The target is the copper chaperone PCu(A)C from Nevskia.

Target sequence: MPSRLTAACLAFATLLPFAASAHDYTTGKMKVLHPWTDPTPAGTASAPLRLRIVEIQADDRLLAAETPVAARIEVIPAAGDAEPGIALINGQDLKLGDEDARGGARLRLHGINTQLFFGREYPLNLHFAKAGMVEAGLIISDPE

Starting nanobody, numbered sequentially along the chain: EVQLVESGGGLVQAGGSLRLSCVASGITVESALLAWYRQPPGNERDWVATIVDTVIYYADSVKGRFTVSRDNAKNTLYLQMNSLEPEDTATYYCWDTRRNIWGQGTLVTVSS

This is the structural model for those sequences.
């Protein structure tokens, strides 16, 4: 089981068990949470790709992503960021979703090649400059 | 079929230099997302450098001493290693990150 909260928060407090979520992907320097997109009607060409990255323990950059259900994934940097990809900053959680995420950084599926039905999951590879490739899953879902 | 073949490893004294090559086939290095990794004896693989487009990222431990470059005509990625230290002793690997393809590696041994 991947990492979770420890039971170490005691001063007469109960020990809290920790459990990994099924859609958490850990690399040793970060945890990628629940990559997802909306169900799409037939003929939809484009959709946002949403995820969170937490427990970031070293600066890195998300450079690229791929999934078999889209021709490409656009990696949109924050406004004013001149380097490729999306910065990961040590100690700062990252939420990628709508275009108004911090500084406008986001991911977008283009050329969707199949109808995306609620509840399905597809491969998703994320490529980081330092951490390398993270093999994750893209879930077709509503927000939690 | 995609292949990556590293070469140029060997024995070198501390303070010396080596240039490693990664010759690619089945992909074009100019457009690929490529990285150098190294595995010291008895240890896990460590990230060395990544090249994307014209931008190169280096591990702190090699920054200023190592330089990545491409020769697109030869479809080859290079790692120029200067001011080598015994801690640089490792098998060096070229990696195509998107295809998850590794070369076989080339051994670099730095003697004191």
């Amino acid at each position: 089981m991947p990492s979770r909260l420890t039971a170490a928060c005691l001063a007469f407090a109960t020990l809290l068990p920790f459990a990994a979520s099924a859609h958490d992907y850990t690399t040793g320097k970060m945890k990628v949470l629940h990559p997802w997109t909306d169900p799409t009607p037939a003929g939809t060409a484009s959709a946002p790709l949403r995820l969170r990255i937490v427990e970031i323990q070293a600066d890195d950059r998300l450079l690229a992503a791929e999934t078999p259900v889209a021709a490409r994934i656009e990696v949109i940097p924050a406004a004013g960021d001149a380097e490729p990809g999306i910065a990961l900053i040590n100690g700062q959680d990252l939420k990628l979703g709508d275009e108004d995420a911090r500084g406008g950084a986001r991911l977008r599926l283009h050329g969707i090649n199949t109808q995306l039905f609620f509840g399905r999951e597809y491969p998703l590879n994320l490529h980081f400059a330092k951490a390398g490739m993270v093999e994750a899953g893209l879930i077709i879902s509503d927000p939690e | 079929e995609v292949q990556l073949v590293e070469s140029g490893g060997g024995l070198v004294q501390a303070g010396g230099s080596l240039r490693l090559s990664c010759v690619a086939s089945g992909i074009t290095v100019e457009s690929a997302l490529l990285a150098w990794y190294r595995q010291p004896p008895g240890n896990e693989r460590d990230w060395v450098a990544t090249i994307v487009d014209t931008v190169i990222y280096y591990a702190d431990s090699v920054k200023g001493r190592f330089t990545v470059s491409r020769d697109n005509a030869k479809n080859t990625l290079y790692l120029q290693m200067n001011s080598l230290e015994p801690e640089d002793t490792a098998t060096y690997y070229c990696w195509d990150t998107r295809r998850n393809i590794w070369g076989q590696g080339t051994l670099v041994t730095v003697s004191s």

All structures and binding changes here come from computer prediction, not from lab measurement.

What does V52→L + Y57→F + T97→S do to the nanobody? In CDR2, V52 touches target L63, while Y57 lies against target R61 and A129 and hydrogen-bonds to E83. In CDR3, T97 only grazes target H127 and M133.

Prediction: A large gain, and this design becomes the template. L52 still meets target L63. F57 gives up the hydrogen bond but adds L63 to its contacts, and S97 hydrogen-bonds to target H127. Better nonpolar contact and the new bond may both help, though three simultaneous mutations cannot be credited separately.

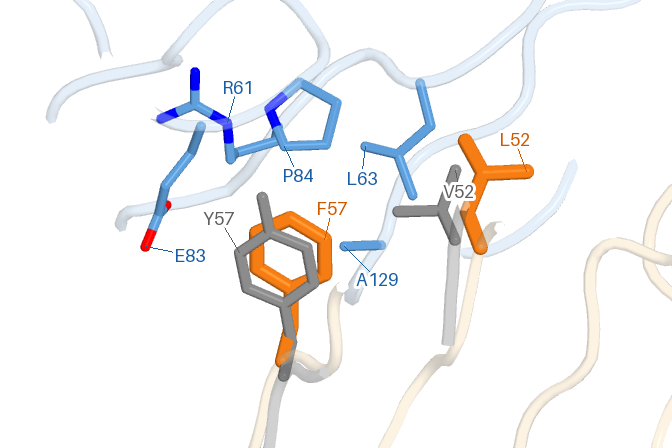
Y57→F and V52→L near target R61, L63, E83 and A129, with old side chains gray, new ones orange and target residues blue. These views use one predicted model apiece and draw its polar contacts as dashes; the description keeps to bonds found in a majority of the models.

How does F57→H + R98→L fare? F57 rests on target R61, L63 and A129, and R98 in CDR3 lies along target E66 and H127, forming a salt bridge with E66.

Prediction: Computed binding goes down sharply, so the template stays. H57 loses target L63, and L98 keeps only H127. Both replacements are smaller and probably leave useful surface uncovered.

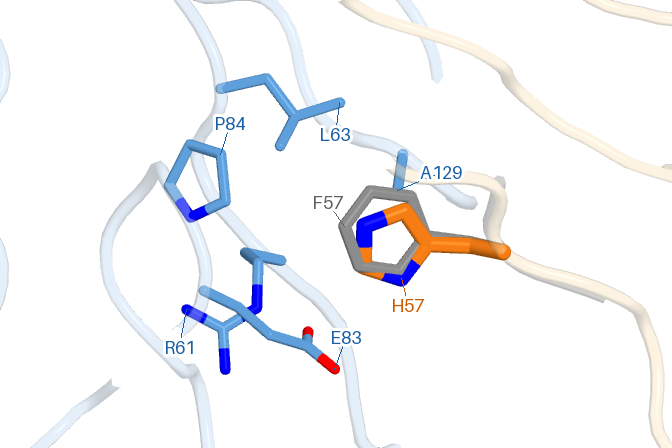
F57→H beside target R61, L63 and A129.

What about S97→I + N100→D, both in CDR3? S97 hydrogen-bonds to target H127, and N100 touches target M133.

Prediction: The pair is predicted to be very damaging, with no reliable binding arrangement emerging. Isoleucine has no hydroxyl for the hydrogen bond, and aspartate would put a charge beside a nonpolar methionine. Either could be responsible.

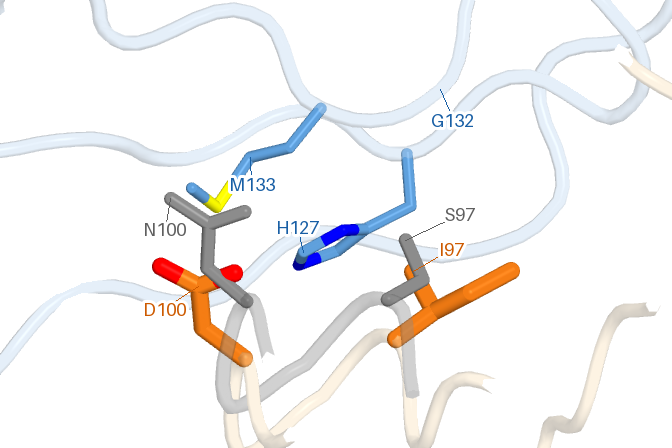
S97→I and N100→D with target H127, G132 and M133.

And S97→E + N100→D? The same contacts with target H127 and M133 are at stake.

Prediction: This design is also far inferior by the score, and its placement is uncertain. Two neighboring negative charges may be costly to shield from water. Since this design and the previous one share D100, neither isolates the effect of position 97.

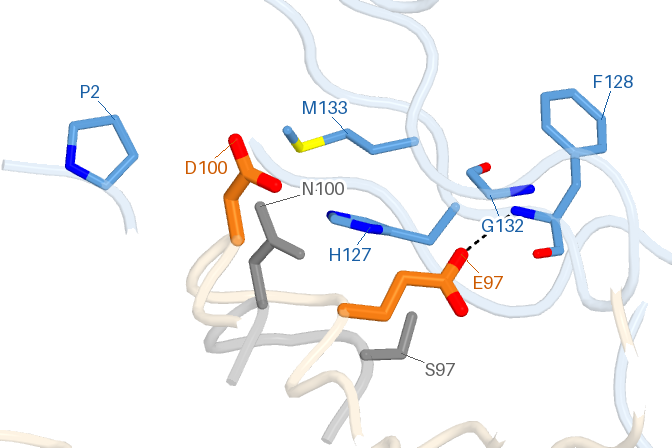
S97→E and N100→D near target H127, G132 and M133.

What happens with S97→H alone, replacing the serine that bonds to target H127?

Prediction: A large loss. H97 still hydrogen-bonds to target H127 and lies against both it and G132, but the nanobody's N100 loses contact with target M133. A hydrogen bond is apparently not enough, and the bulkier ring may disturb how the loop sits.

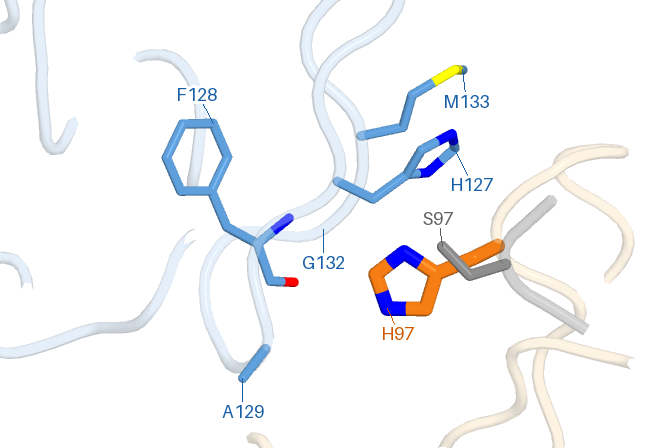
S97→H among target H127, G132 and M133.

How does R98→W compare with the template? The arginine contacts target H127 and makes the salt bridge to target E66.

Prediction: The predicted effect is positive, and W98 joins the template. The salt bridge is gone, but tryptophan keeps touching target E66 and H127 and also reaches A64. Broad coverage of this strand surface seems to be worth more than the charge pair, which would also fit the smaller leucine's poor showing in its double mutant.

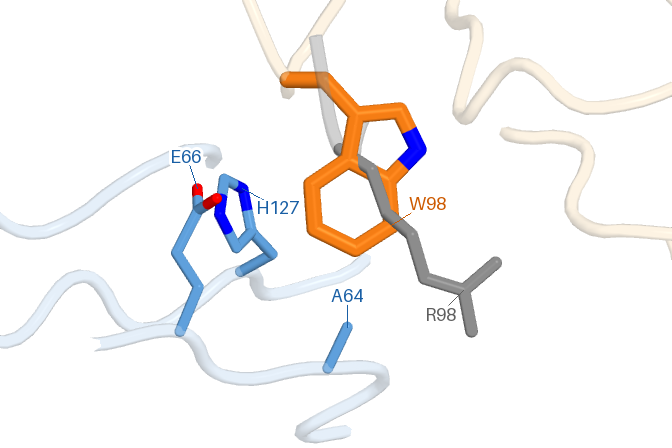
R98→W next to target A64, E66 and H127.

What comes of L52→D + S97→Q + I101→V? L52 now only brushes target L63, S97 bonds to target H127, and I101 in CDR3 has no consistent partner.

Prediction: Computed binding falls steeply, and the model cannot settle on a complex. Aspartate brings charge toward a target leucine, and glutamine may be too long for the serine's space. The mild trim at 101 cannot be judged in this company.

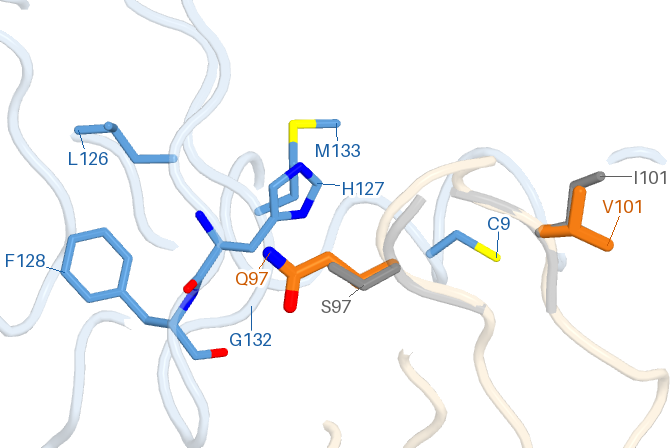
S97→Q and I101→V overlaid on the earlier design's pose, near target H127, G132 and M133.

Where does T50→Y + W95→L + S97→T lead? T50 in CDR2 touches target A129 and hydrogen-bonds to its backbone. W95 in CDR3 covers target G132 and M133, and S97 bonds to target H127.

Prediction: To a large loss, with no dependable docking. Tyrosine probably cannot fit where threonine sits close against the target backbone, and leucine offers less surface than tryptophan. The extra methyl group at 97 could contribute too.

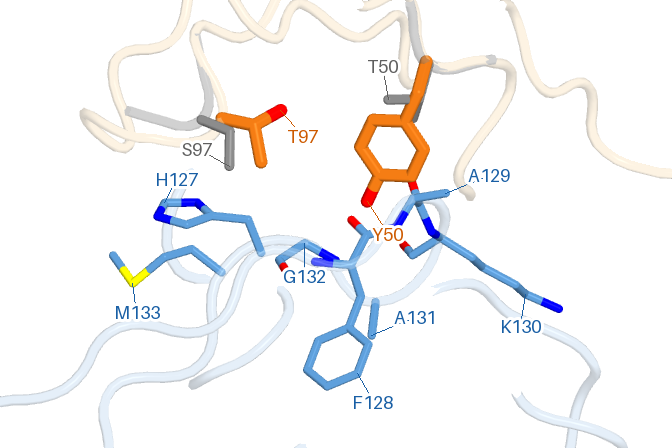
T50→Y and S97→T superimposed on the earlier design's pose, with target H127, A129 and G132.

What is the effect of T54→D + W95→Y? T54 in CDR2 makes no lasting contact with the target, while W95 lies over target G132 and M133.

Prediction: The pair is predicted to be advantageous, and both mutations enter the template. Y95 stays against target G132 and hydrogen-bonds to the backbone of M133, and the nanobody's F57 picks up target E83. Tyrosine's combination of a ring and a hydroxyl is a plausible explanation. D54 makes no steady contact either, but an indirect effect cannot be excluded.

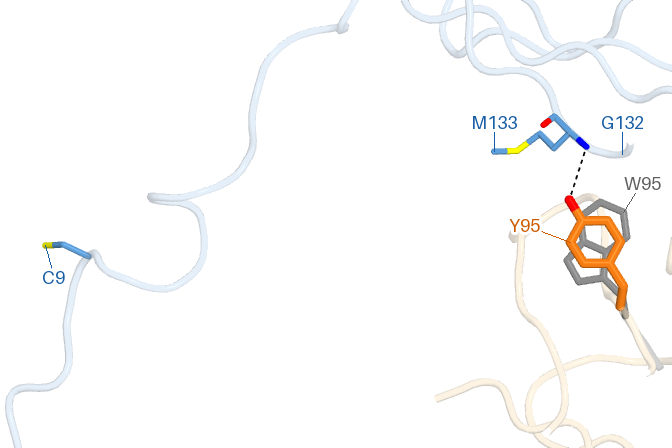
W95→Y beside target G132 and M133.

How about V55→L + F57→Y + Y95→W? V55 in CDR2 touches target P84, and F57 now spans target R61, L63, E83, P84 and A129. Y95 meets target G132 and the M133 backbone.

Prediction: The design is much inferior by the score, and the template is unchanged. L55 keeps target P84, but Y57 loses E83 and P84. W95 cannot keep the bond to the M133 backbone, and S97 loses a backbone hydrogen bond it makes with target H127 in the template. Undoing two earlier mutations probably matters, although L55 may share the blame.

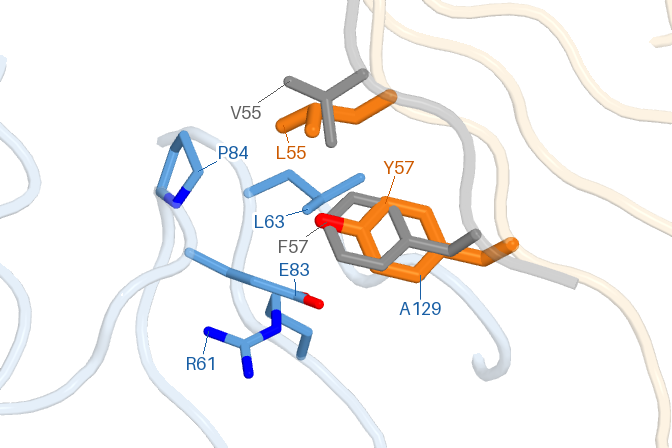
F57→Y and V55→L around target R61, L63, E83, P84 and A129.

What does S97→T do by itself? In the template, S97 holds target H127 through both a side-chain and a backbone hydrogen bond.

Prediction: The predicted effect is strongly negative. T97 retains the backbone bond and presses against target H127 and G132, but the other bond disappears. Elsewhere, L52 gains contact with target L63 while F57 loses E83. One added methyl group seems enough to spoil the hydroxyl's geometry, which suggests that T97→S contributed to the first predicted gain.

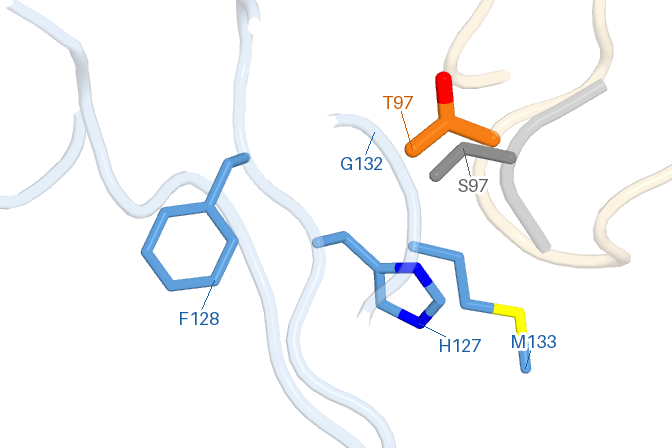
S97→T alongside target H127, G132 and M133.

What follows from L52→F + F57→I + S97→R? L52 skims target L63, F57 covers the patch around target R61, P84 and A129, and S97 bonds to target H127.

Prediction: Computed binding drops a long way, and no trustworthy complex forms. Arginine is probably far too large for a site that disfavors even threonine, and isoleucine lacks the flat face of F57. The role of F52 is unresolved.

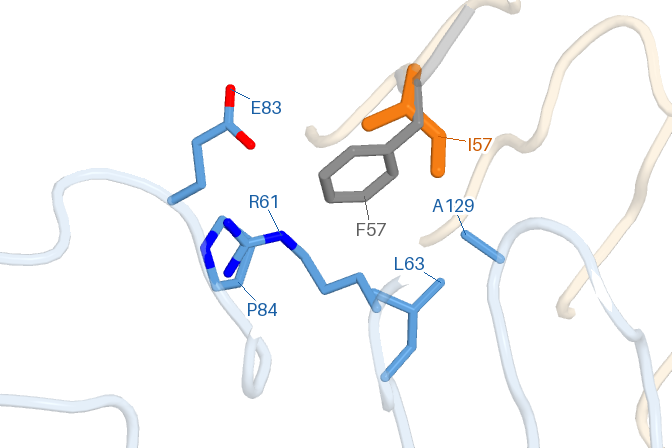
F57→I placed on the earlier design's pose, with target R61, L63, P84 and A129.

How does the nanobody respond to L33→W + Y95→T? L33 in CDR1 sits against target H127, and Y95 engages target G132 and the M133 backbone.

Prediction: A large loss, with the binding position left in doubt. Tryptophan may crowd target H127, while threonine is likely too short to put its hydroxyl where tyrosine does.

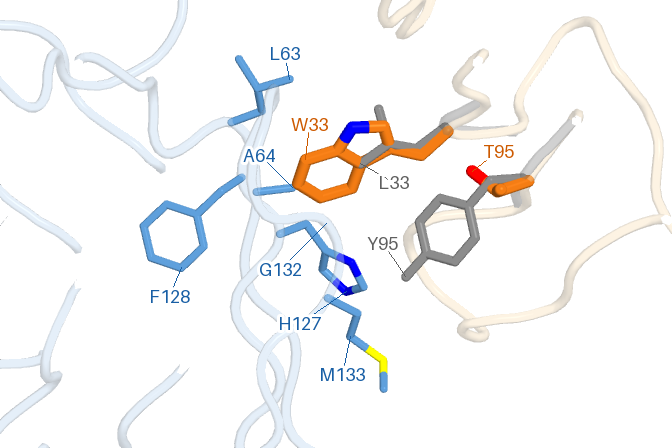
L33→W and Y95→T overlaid on the earlier design's pose, near target L63, H127, G132 and M133.

And L33→W alone, changing only the leucine beside target H127?

Prediction: This too is predicted to be severely damaging, again without a convincing complex. W33 is therefore sufficient for the predicted loss, and the previous design says little about T95. The nanobody's L33, S97 and W98 all meet target H127, probably leaving no room for another large ring.

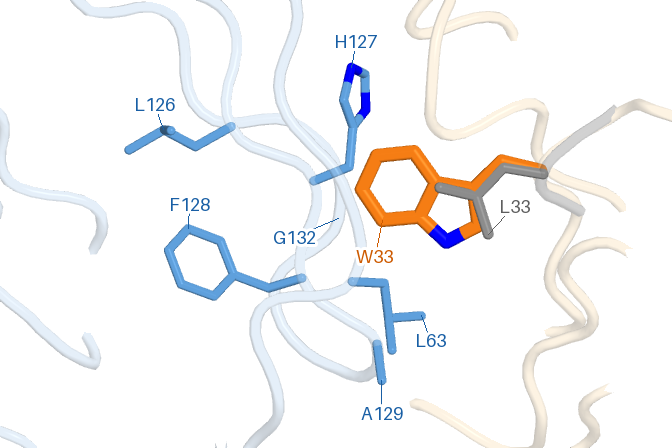
L33→W superimposed on the earlier design's pose, close to target L63, H127 and A129.

What does F57→M + Y95→Q + S97→H bring? F57 covers its patch from target R61 to A129, Y95 meets target G132 and M133, and S97 bonds to target H127.

Prediction: The effect is predicted to be heavily negative. M57 keeps only target L63 and A129, Q95 has no stable contact, and H97 touches G132 without bonding to H127. Flexible chains appear to be poor substitutes for the two rings, though H97 was already costly by itself in an earlier template.

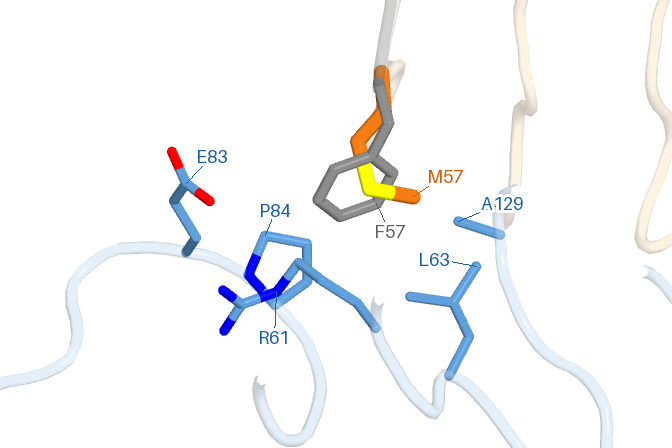
F57→M with target R61, L63, E83, P84 and A129.

How does F57→N + Y95→S turn out? The two rings being replaced contact the target around L63 and A129, and at G132 and M133, respectively.

Prediction: Far inferior by the score, with no credible placement on the target. Small polar side chains presumably cannot fill the space either ring occupies.

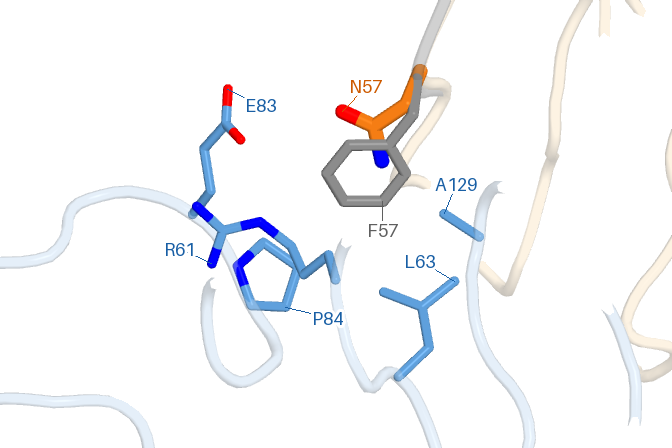
F57→N laid over the earlier design's pose, among target R61, L63, P84 and A129.

What is the result of V55→L + W98→D? V55 touches target P84, and W98 stretches across target A64, E66 and H127.

Prediction: Computed binding goes down markedly, and the docking becomes unreliable. Aspartate removes the broad ring and would put a negative charge near target E66, so it is the likelier cause. L55 is never tested alone.

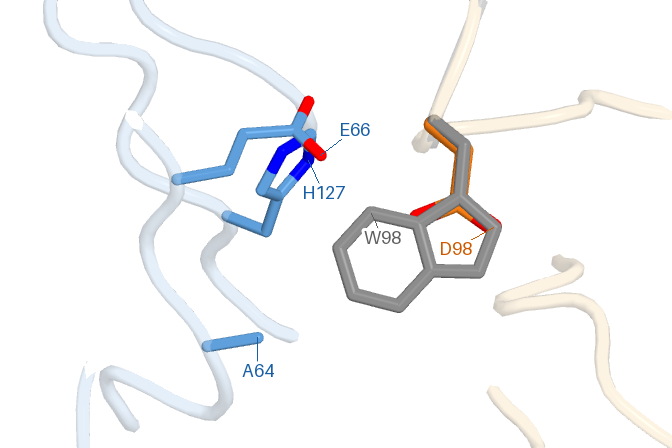
W98→D overlaid on the earlier design's pose, facing target A64, E66 and H127.

The best design overall carries V52→L + T54→D + Y57→F + W95→Y + T97→S + R98→W. It has a confidently modelled interface and a large predicted gain over the starting nanobody.

Final sequence: EVQLVESGGGLVQAGGSLRLSCVASGITVESALLAWYRQPPGNERDWVATILDDVIFYADSVKGRFTVSRDNAKNTLYLQMNSLEPEDTATYYCYDSWRNIWGQGTLVTVSS

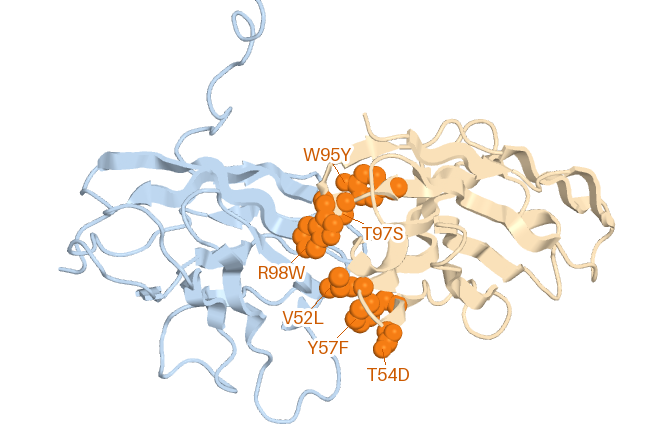
The final complex, with the target pale blue, the nanobody pale orange and the side chains that differ from the start as orange spheres.

The predictions favor a binder that covers this target's strands and neighboring loops with three aromatic side chains. F57 spreads over target R61, L63, E83, P84 and A129. W98 covers target A64, E66 and H127, outperforming an arginine salt bridge. Y95 lies against target G132 and bonds to the M133 backbone. The evidence is most direct for W98, since positions 57 and 95 only change alongside others.

Close to target H127, the predictions favor modest size: serine at binder position 97 for its hydrogen bonds, and leucine rather than tryptophan at 33. The binder's Y37, W47 and T50 hydrogen-bond to the target backbone at A129 and K130, while V55 and N100 touch target P84 and M133. All five are retained from the start, and none is tested alone.

The clearest things to avoid, by these predictions, are anything bulkier than serine at 97 and tryptophan at 33. The combined mutations also argue, less directly, against replacing the three rings with small or flexible side chains, and against negative charge facing target E66, L63 or M133.